Substitutions in a nanobody directed at a Trifolium SKP1-like protein

The target is a SKP1-like protein from Trifolium.

Target sequence: MSERFADITKTISVDDVDTISVHKMNSKMLEMVLEYCKNVKHNSGLMTDVELKDWIAQFLDVDPKTLLDLLTSACYMKVDSLMKLTWSKIDGMIKGKTPEEISEIFGAADN

Starting nanobody, numbered sequentially along the chain: EVQLVESGGGLVQAGGSLRLSCVASGILTGFGPFAWYRQPPGNERDWVATIFGDYTDYADSVKGRFTVSRDNAKNTLYLQMNSLEPEDTATYYCWDFFRNIWGQGTLVTVSS

A model of the two together, with the target as the first chain:
Amino acid sequence: MSERFADITKTISVDDVDTISVHKMNSKMLEMVLEYCKNVKHNSGLMTDVELKDWIAQFLDVDPKTLLDLLTSACYMKVDSLMKLTWSKIDGMIKGKTPEEISEIFGAADN
Amino acid sequence: EVQLVESGGGLVQAGGSLRLSCVASGILTGFGPFAWYRQPPGNERDWVATIFGDYTDYADSVKGRFTVSRDNAKNTLYLQMNSLEPEDTATYYCWDFFRNIWGQGTLVTVSS
């Protein structure tokens, strides 16, 4: 299985998320994934569970289109914890909604 | 271009089972999310189940009765529906979240 993550690890140190280079993602999404990894790795054990949950909630407090791009990027890079957190937020936004309502929320890539 | 086609709907008695299929015309790629929705007669579409990689989640009304799965070799998503109730009567749709592509639907009628 050819891994997009394997391509990334050829350009980064596994122990140094601050220097991650991602050739297959736009720079905004790269910055967001790096921010997640840095804060989760660096702050693990330095934050209470409540503080970490609050940080994650604020980190994911972005517009729906950005959530989609972030989910796509997390899946692409196989960052499982980010993928699950991002999907959990998206799932909460779409539960109980019609297809038309969901299209309105994640909008209009059309034109 | 990916197209989704549902099949396997039909008439079934309450307590019965059906297995729905959703076949992608292109390659069914990635982890998902892929979802099943249903539209009861005269109502809006309701979420039923989602599959995302190995993660699955279900609406409370179908938990324990429905199971979503996929077979990537066949480009197919499945919805196994057990212990069907008249309230499950609906047109069932599959949905590719990232591409925002819906299938045409397959009708399930559950008689009492």

All structures and binding effects described here are computed predictions rather than laboratory measurements.

Step 1 applies Phe52Tyr + Asn100Tyr to the starting nanobody, the initial reference. In CDR2, Phe52 lies against target Leu71, Cys75, Met83 and Trp87, while Asn100 in CDR3 hydrogen-bonds to target Ser103. The predicted outcome is a decline in binding, and the pair is dropped. No reliable pose emerges. A hydroxyl in a nonpolar patch or excess bulk at position 100 could be responsible.

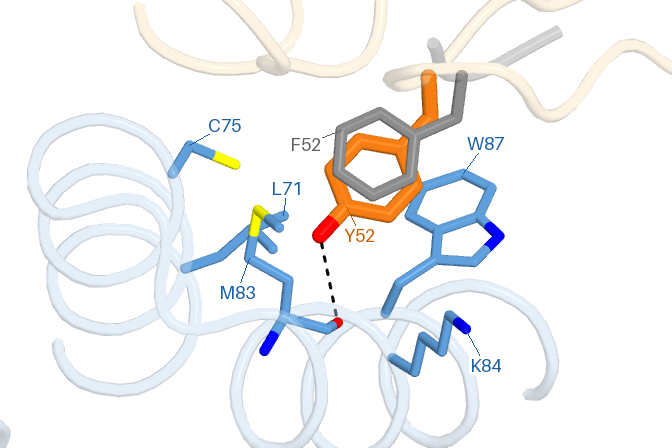
Phe52Tyr near target Leu71, Cys75, Met83 and Trp87, with the old side chain gray, the new one orange and target residues blue. Throughout, dashed lines are the polar contacts of just the one model drawn; only those that persist from model to model count as bonds in the text.

Step 2 tests Thr50Gln, at a CDR2 residue resting on target Trp87. The computed effect on binding is unfavorable, so threonine stays. The variant cannot be placed confidently, but the longer, polar glutamine may fit poorly beside the indole ring.

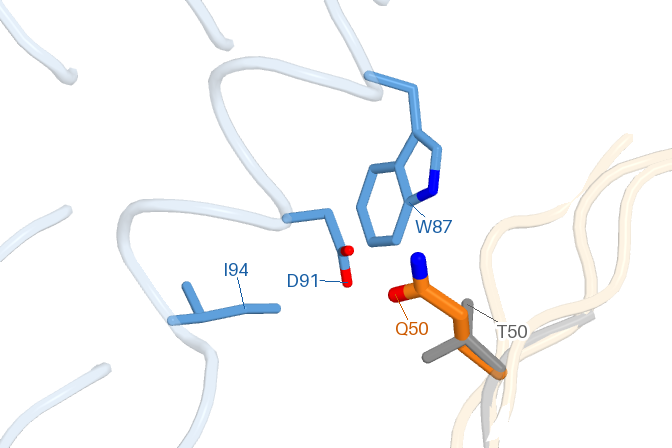
Thr50Gln laid onto the reference pose, with target Trp87, Asp91 and Ile94.

Step 3 combines Phe31Trp + Phe97Asn + Phe98Leu. Phe31 in CDR1 touches target Lys78. In CDR3, Phe97 meets target Leu68, Leu71, Ile90 and Phe106, and Phe98 meets target Leu71 and Thr72. The prediction is a loss of binding, and the reference stands. The new contacts are uncertain. A small amide at position 97 probably covers the hydrophobic surface poorly, though the other substitutions may contribute.

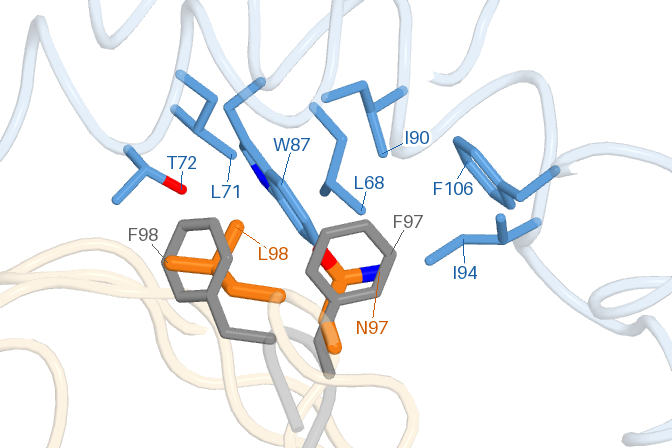
Phe97Asn + Phe98Leu with target Leu68, Leu71, Thr72, Ile90 and Phe106.

Step 4 introduces Phe52Leu + Tyr55Arg in CDR2. Both original rings contact target Trp87, and Phe52 also reaches target Leu71, Cys75 and Met83. Compared with the reference, the pair produces looser predicted binding and is set aside. No dependable pose results. Losing both rings while adding a charge beside a largely nonpolar patch is a plausible cause.

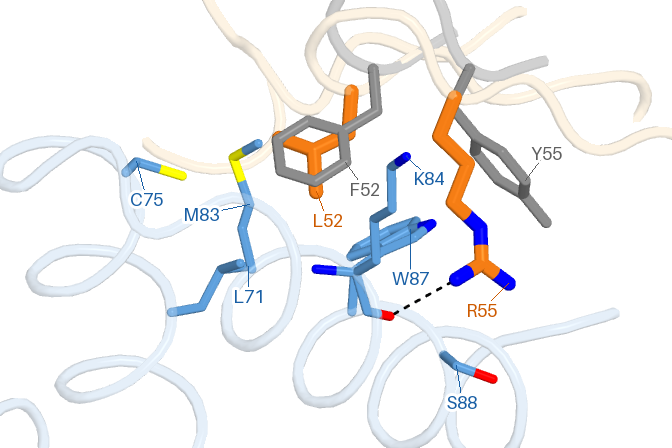
Phe52Leu + Tyr55Arg with target Leu71, Cys75, Met83, Lys84 and Trp87.

Step 5 concerns Pro33Gly + Tyr55Phe + Trp95Leu. Pro33 in CDR1 and Tyr55 both touch target Trp87, and Trp95 in CDR3 sits against target Ile94 and Ile102. The set hurts modelled binding and is not kept. Its geometry is unresolved. Glycine may loosen CDR1 and leucine may underfill the tryptophan's space, but the effects cannot be separated.

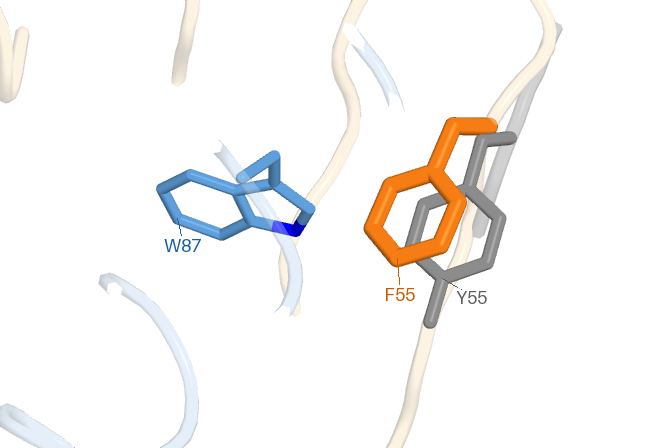
Tyr55Phe laid onto the reference pose beside target Trp87.

Step 6 makes Leu28Ile + Phe52Ile. Leu28 in CDR1 has no lasting target contact, whereas Phe52 covers the patch around target Leu71 and Trp87. The pair weakens predicted binding, leaving the reference in place. Without a trustworthy pose, one can only suggest that a beta-branched side chain replaces the flat ring poorly.

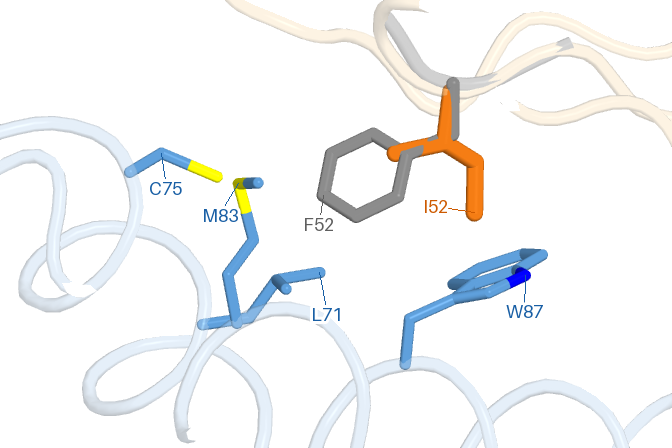
Phe52Ile laid onto the reference pose, with target Leu71, Cys75, Met83 and Trp87.

Step 7 changes one CDR1 residue, Gly32Ser, where glycine makes no persistent contact with the target. The predicted outcome is an improvement in binding, and this variant becomes the reference. Ser32 has no stable target contact either, but the nanobody shifts. Phe31 gains target Cys75, Tyr55 hydrogen-bonds to target Asp91, and Phe52 leaves target Met83. The benefit is probably indirect, perhaps because serine restricts the loop's backbone more than glycine does.

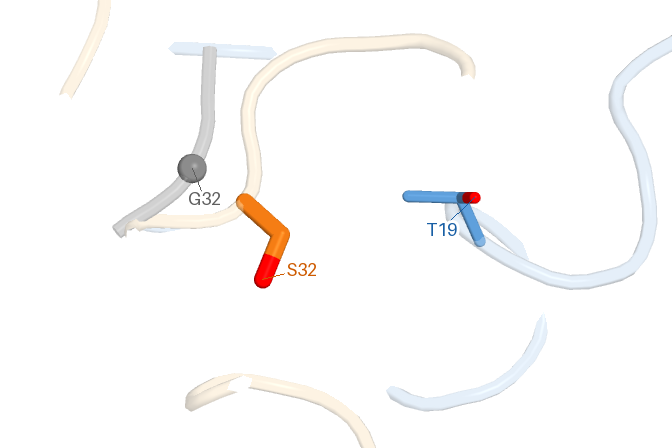
Gly32Ser with target Thr19, the earlier nanobody laid onto the new pose.

Step 8 places Phe98Lys + Arg99Pro in CDR3. Phe98 now contacts target Leu68, Leu71, Thr72 and Cys75, while Arg99 has no regular partner on the target. The computed effect on binding is strongly unfavorable, and both are discarded. No convincing pose is found. Lysine may bring charge onto a mostly nonpolar surface, and proline may distort the loop that carries Phe97.

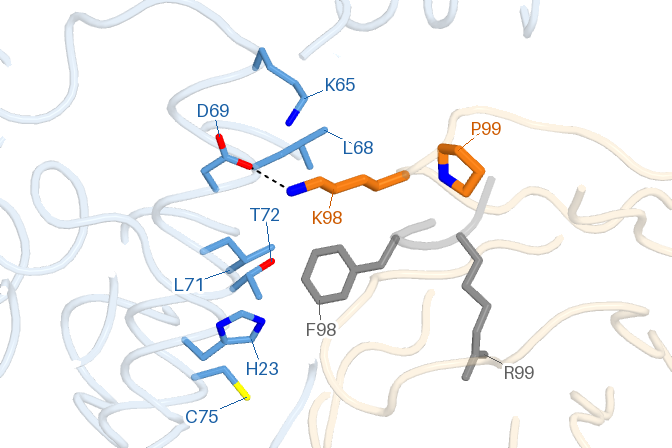
Phe98Lys + Arg99Pro with target Leu68, Asp69, Leu71, Thr72 and Cys75.

Step 9 pairs Thr29Asn + Phe98Tyr. Thr29 in CDR1 lacks a consistent target contact, and Phe98 lies along the target helix from Leu68 to Cys75. The prediction is essentially no change in binding, so the reference is retained. Asn29 grazes target Thr72, and Tyr98 rests against and hydrogen-bonds to target Asp69. As the pose moves, Phe31, Pro33 and Phe52 gain contacts, but Pro33 and Tyr55 leave target Trp87 and Trp47 leaves target Lys95. These exchanges may roughly cancel.

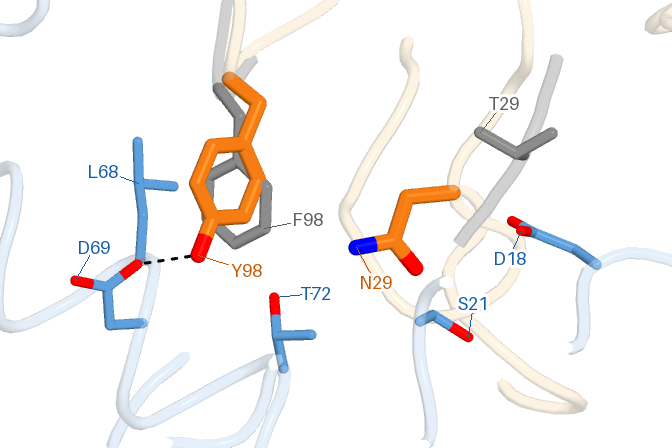
Thr29Asn + Phe98Tyr with target Leu68, Asp69 and Thr72, the earlier nanobody laid onto the new pose.

Step 10 tests Ile27Gln + Phe97Thr + Arg99His. Neither Ile27 in CDR1 nor Arg99 engages the target steadily, while Phe97 sits among target Leu68, Trp87, Ile90, Ile94 and Phe106. Relative to the reference, the set produces much looser predicted binding and is rejected. The pose is uncertain. Removal of the ring at position 97 is the likeliest cause, although it is not isolated here.

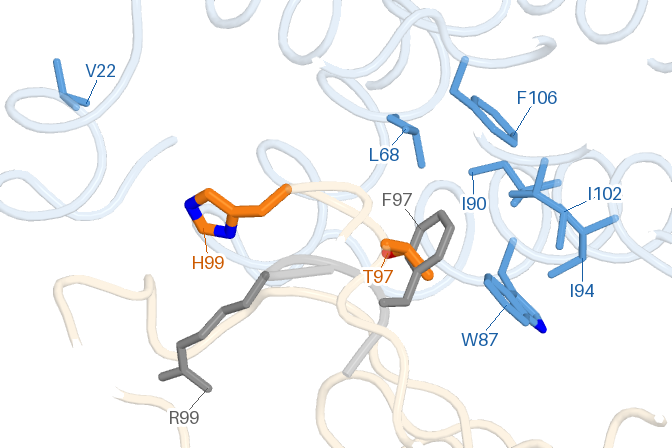
Phe97Thr + Arg99His with target Leu68, Trp87, Ile90, Ile94 and Phe106.

Step 11 turns to Phe97Asp alone, replacing the ring held by that same hydrophobic cluster. It severely hurts modelled binding, and phenylalanine stays. Although no reliable pose is obtained, this loss belongs to a single position. Aspartate probably both leaves a gap and pays a high price for shedding water among nonpolar side chains. The earlier asparagine and threonine variants fit the same need for a large hydrophobic residue.

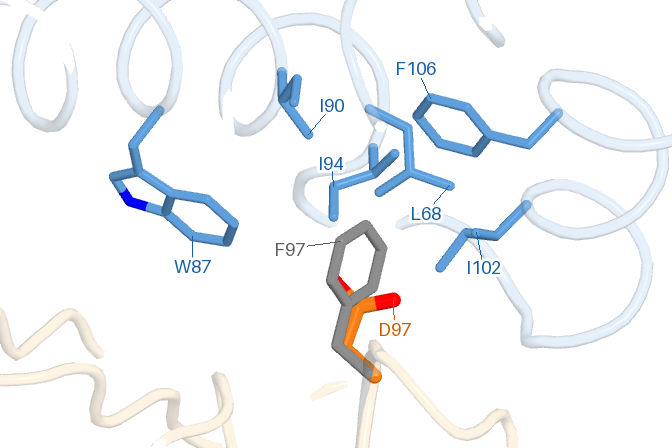
Phe97Asp laid onto the reference pose, with target Leu68, Trp87, Ile90, Ile94 and Phe106.

Step 12 introduces Phe52Val + Tyr55Ile. Phe52 touches target Leu71, Cys75 and Trp87, while Tyr55 leans on target Trp87 and hydrogen-bonds to target Asp91. The pair greatly weakens predicted binding and is not carried forward. Its contacts cannot be assigned. As in step 4, neither position keeps a ring, which may leave this patch poorly covered.

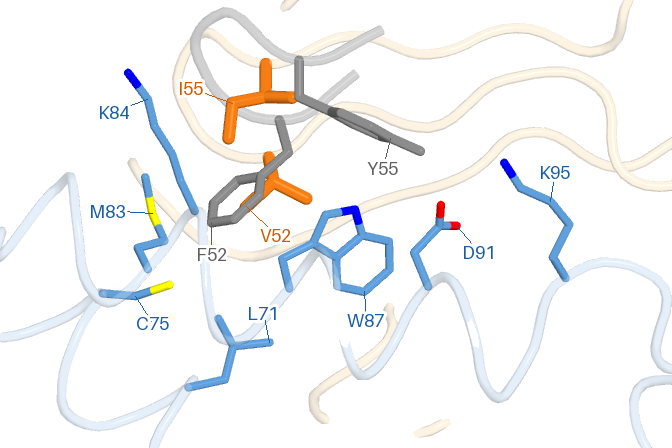
Phe52Val + Tyr55Ile with target Leu71, Cys75, Trp87 and Asp91.

Step 13 makes Pro33Val + Tyr55Phe, at two residues that contact target Trp87, the tyrosine also bonding to target Asp91. The predicted outcome is improved binding, and the pair enters the reference. Both new residues still touch target Trp87, but the hydrogen bond disappears with the hydroxyl. In the shifted pose, Phe31 gains target Leu71 and Thr72, and Phe52 regains target Met83. Trp47 and Asp57 lose their contact and salt bridge, respectively, with target Lys95, and Asp57 also escapes the like charge of target Asp91. Better nonpolar packing and less repulsion may outweigh the lost interactions. Tyr55Phe also appears in the unfavorable step 5, so its accompanying substitutions seem to matter.

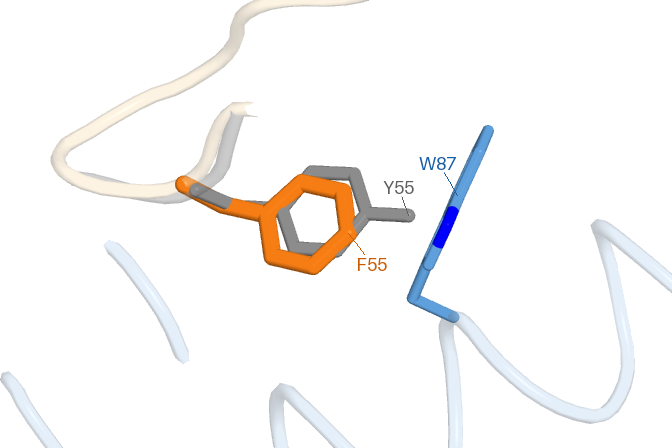
Tyr55Phe beside target Trp87, the earlier nanobody laid onto the new pose.

Step 14 tests Asn100Ala, at the CDR3 residue that hydrogen-bonds to target Ser103. The computed effect on binding is favorable, and the variant becomes the reference. Ala100 settles against target Phe106 as the pose adjusts. Framework Tyr37 reaches target Ile102 while Phe97 leaves it, Phe31 exchanges target Leu71 for Tyr76, and Val33 moves from target Trp87 to Leu71. A methyl group probably suits the aromatic neighbor better than an amide and may allow a closer approach.

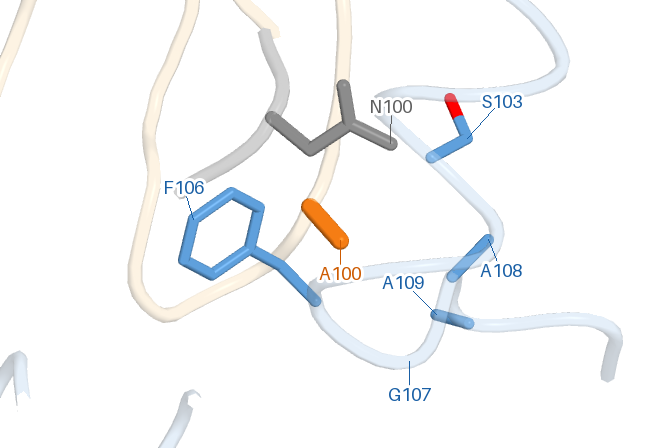
Asn100Ala with target Ser103, Phe106 and Gly107.

Step 15 combines Leu28Ile + Phe52Ala + Asp57Glu. Leu28 still has no stable target contact, and Phe52 covers target Leu71, Cys75, Met83 and Trp87. Asp57 in CDR2 now forms a salt bridge with target Arg4 and both touches and hydrogen-bonds to target Trp87. The prediction is a gain in binding, and all three join the reference. Ile28 remains unengaged, Ala52 touches only target Leu71, and Glu57 keeps only the packing against target Trp87. Phe55 extends onto target Leu71 and Cys75, and Val33 trades target Leu71 for Leu68, while Phe31 loses target Cys75 and Phe98 loses target Thr72. Alanine may make room for Phe55 to take over the patch. The earlier replacements at position 52 are all larger and lack Phe55 as a neighbor, which fits this reading, but no single substitution can be credited.

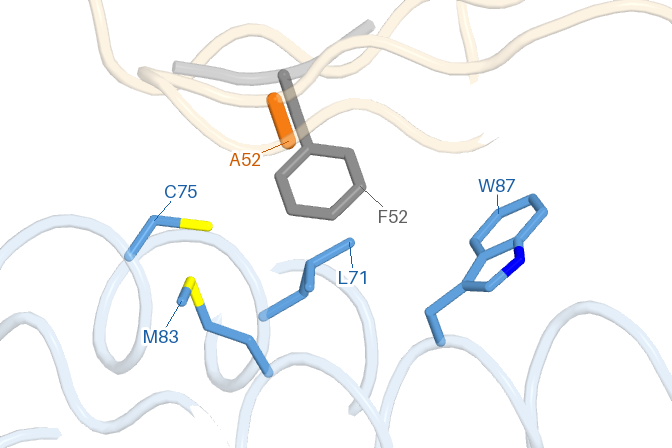
Phe52Ala with target Leu71, Cys75, Met83 and Trp87.

Step 16 applies Gly30Asp + Phe98Gln. Gly30 in CDR1 has no sustained target contact, and Phe98 now lies against target Leu68 and Asp69. Compared with the reference, the pair produces roughly equivalent predicted binding and is not adopted. Asp30 brushes target Lys24 and Thr72, and Gln98 only skims target Leu68. Position 98 may by now be peripheral enough to accept a neutral polar side chain.

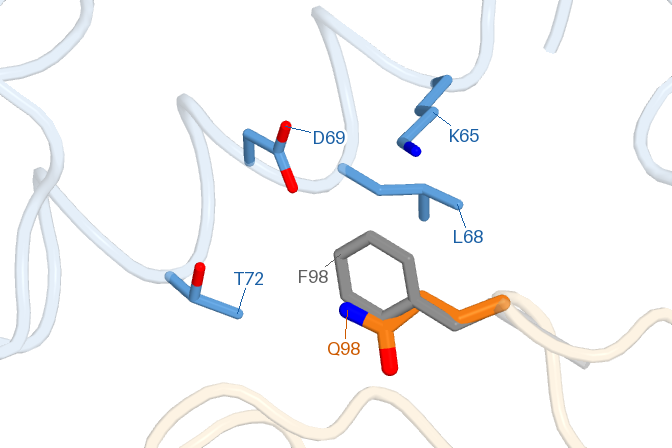
Phe98Gln with target Lys65, Leu68, Asp69 and Thr72.

Step 17 considers Phe31Tyr + Phe55His + Ala100Arg. Phe31 now touches target Met25, Phe55 covers target Leu71, Cys75, Met83 and Trp87, and Ala100 meets target Phe106. The set badly hurts modelled binding, and the reference stands. No credible pose remains. Each substitution adds polarity at a nonpolar contact, and arginine also adds considerable bulk, so any of them could contribute.

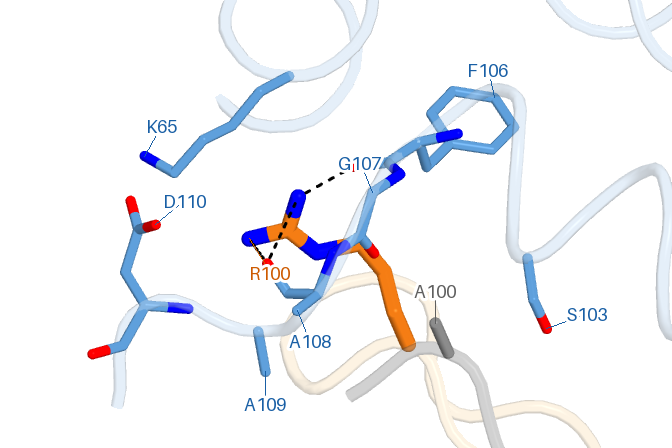
Ala100Arg with target Lys65, Ser103, Phe106 and Asp110.

The best design overall is that of step 15, carrying Leu28Ile + Gly32Ser + Pro33Val + Phe52Ala + Tyr55Phe + Asp57Glu + Asn100Ala. It is predicted to bind far better than the starting nanobody, and its interface is modelled with confidence.

Final sequence: EVQLVESGGGLVQAGGSLRLSCVASGIITGFSVFAWYRQPPGNERDWVATIAGDFTEYADSVKGRFTVSRDNAKNTLYLQMNSLEPEDTATYYCWDFFRAIWGQGTLVTVSS

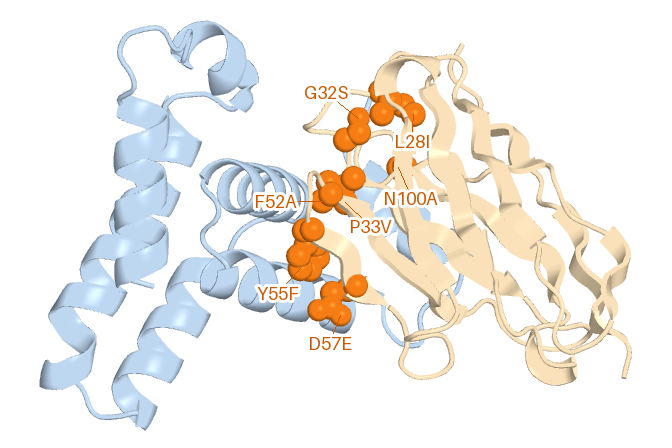
The whole final complex, with the target pale blue, the nanobody pale orange and side chains that differ from the start as orange spheres.

The predictions favor a binder that covers the hydrophobic faces of the target's helices with well-placed rings. Phe97 fills the cluster of target Leu68, Trp87, Ile90, Ile94 and Phe106, and Phe55, paired with a small residue at position 52, covers target Leu71, Cys75, Met83 and Trp87. Trp47, Thr50 and Glu57 of the nanobody also adjoin target Trp87, while its Tyr37, Arg45, Trp95 and Trp102 engage the target stretch from Pro99 to Phe106, with Trp102 supplying hydrogen bonds. A small nonpolar side chain is preferred at position 100. In CDR1, Ser32 appears to help indirectly, flanked by nonpolar contacts from Phe31 and Val33. Position 98 is more permissive, accepting tyrosine or glutamine in the combinations tried.

The predictions disfavor small polar or charged residues at position 97, glutamine at 50, and removing the rings at 52 and 55 together. Combinations with bulky residues at 100, or with lysine at 98 and proline at 99, also fare poorly, though individual blame is uncertain. Against this target, a hydrogen bond or salt bridge appears expendable when nonpolar packing improves in exchange.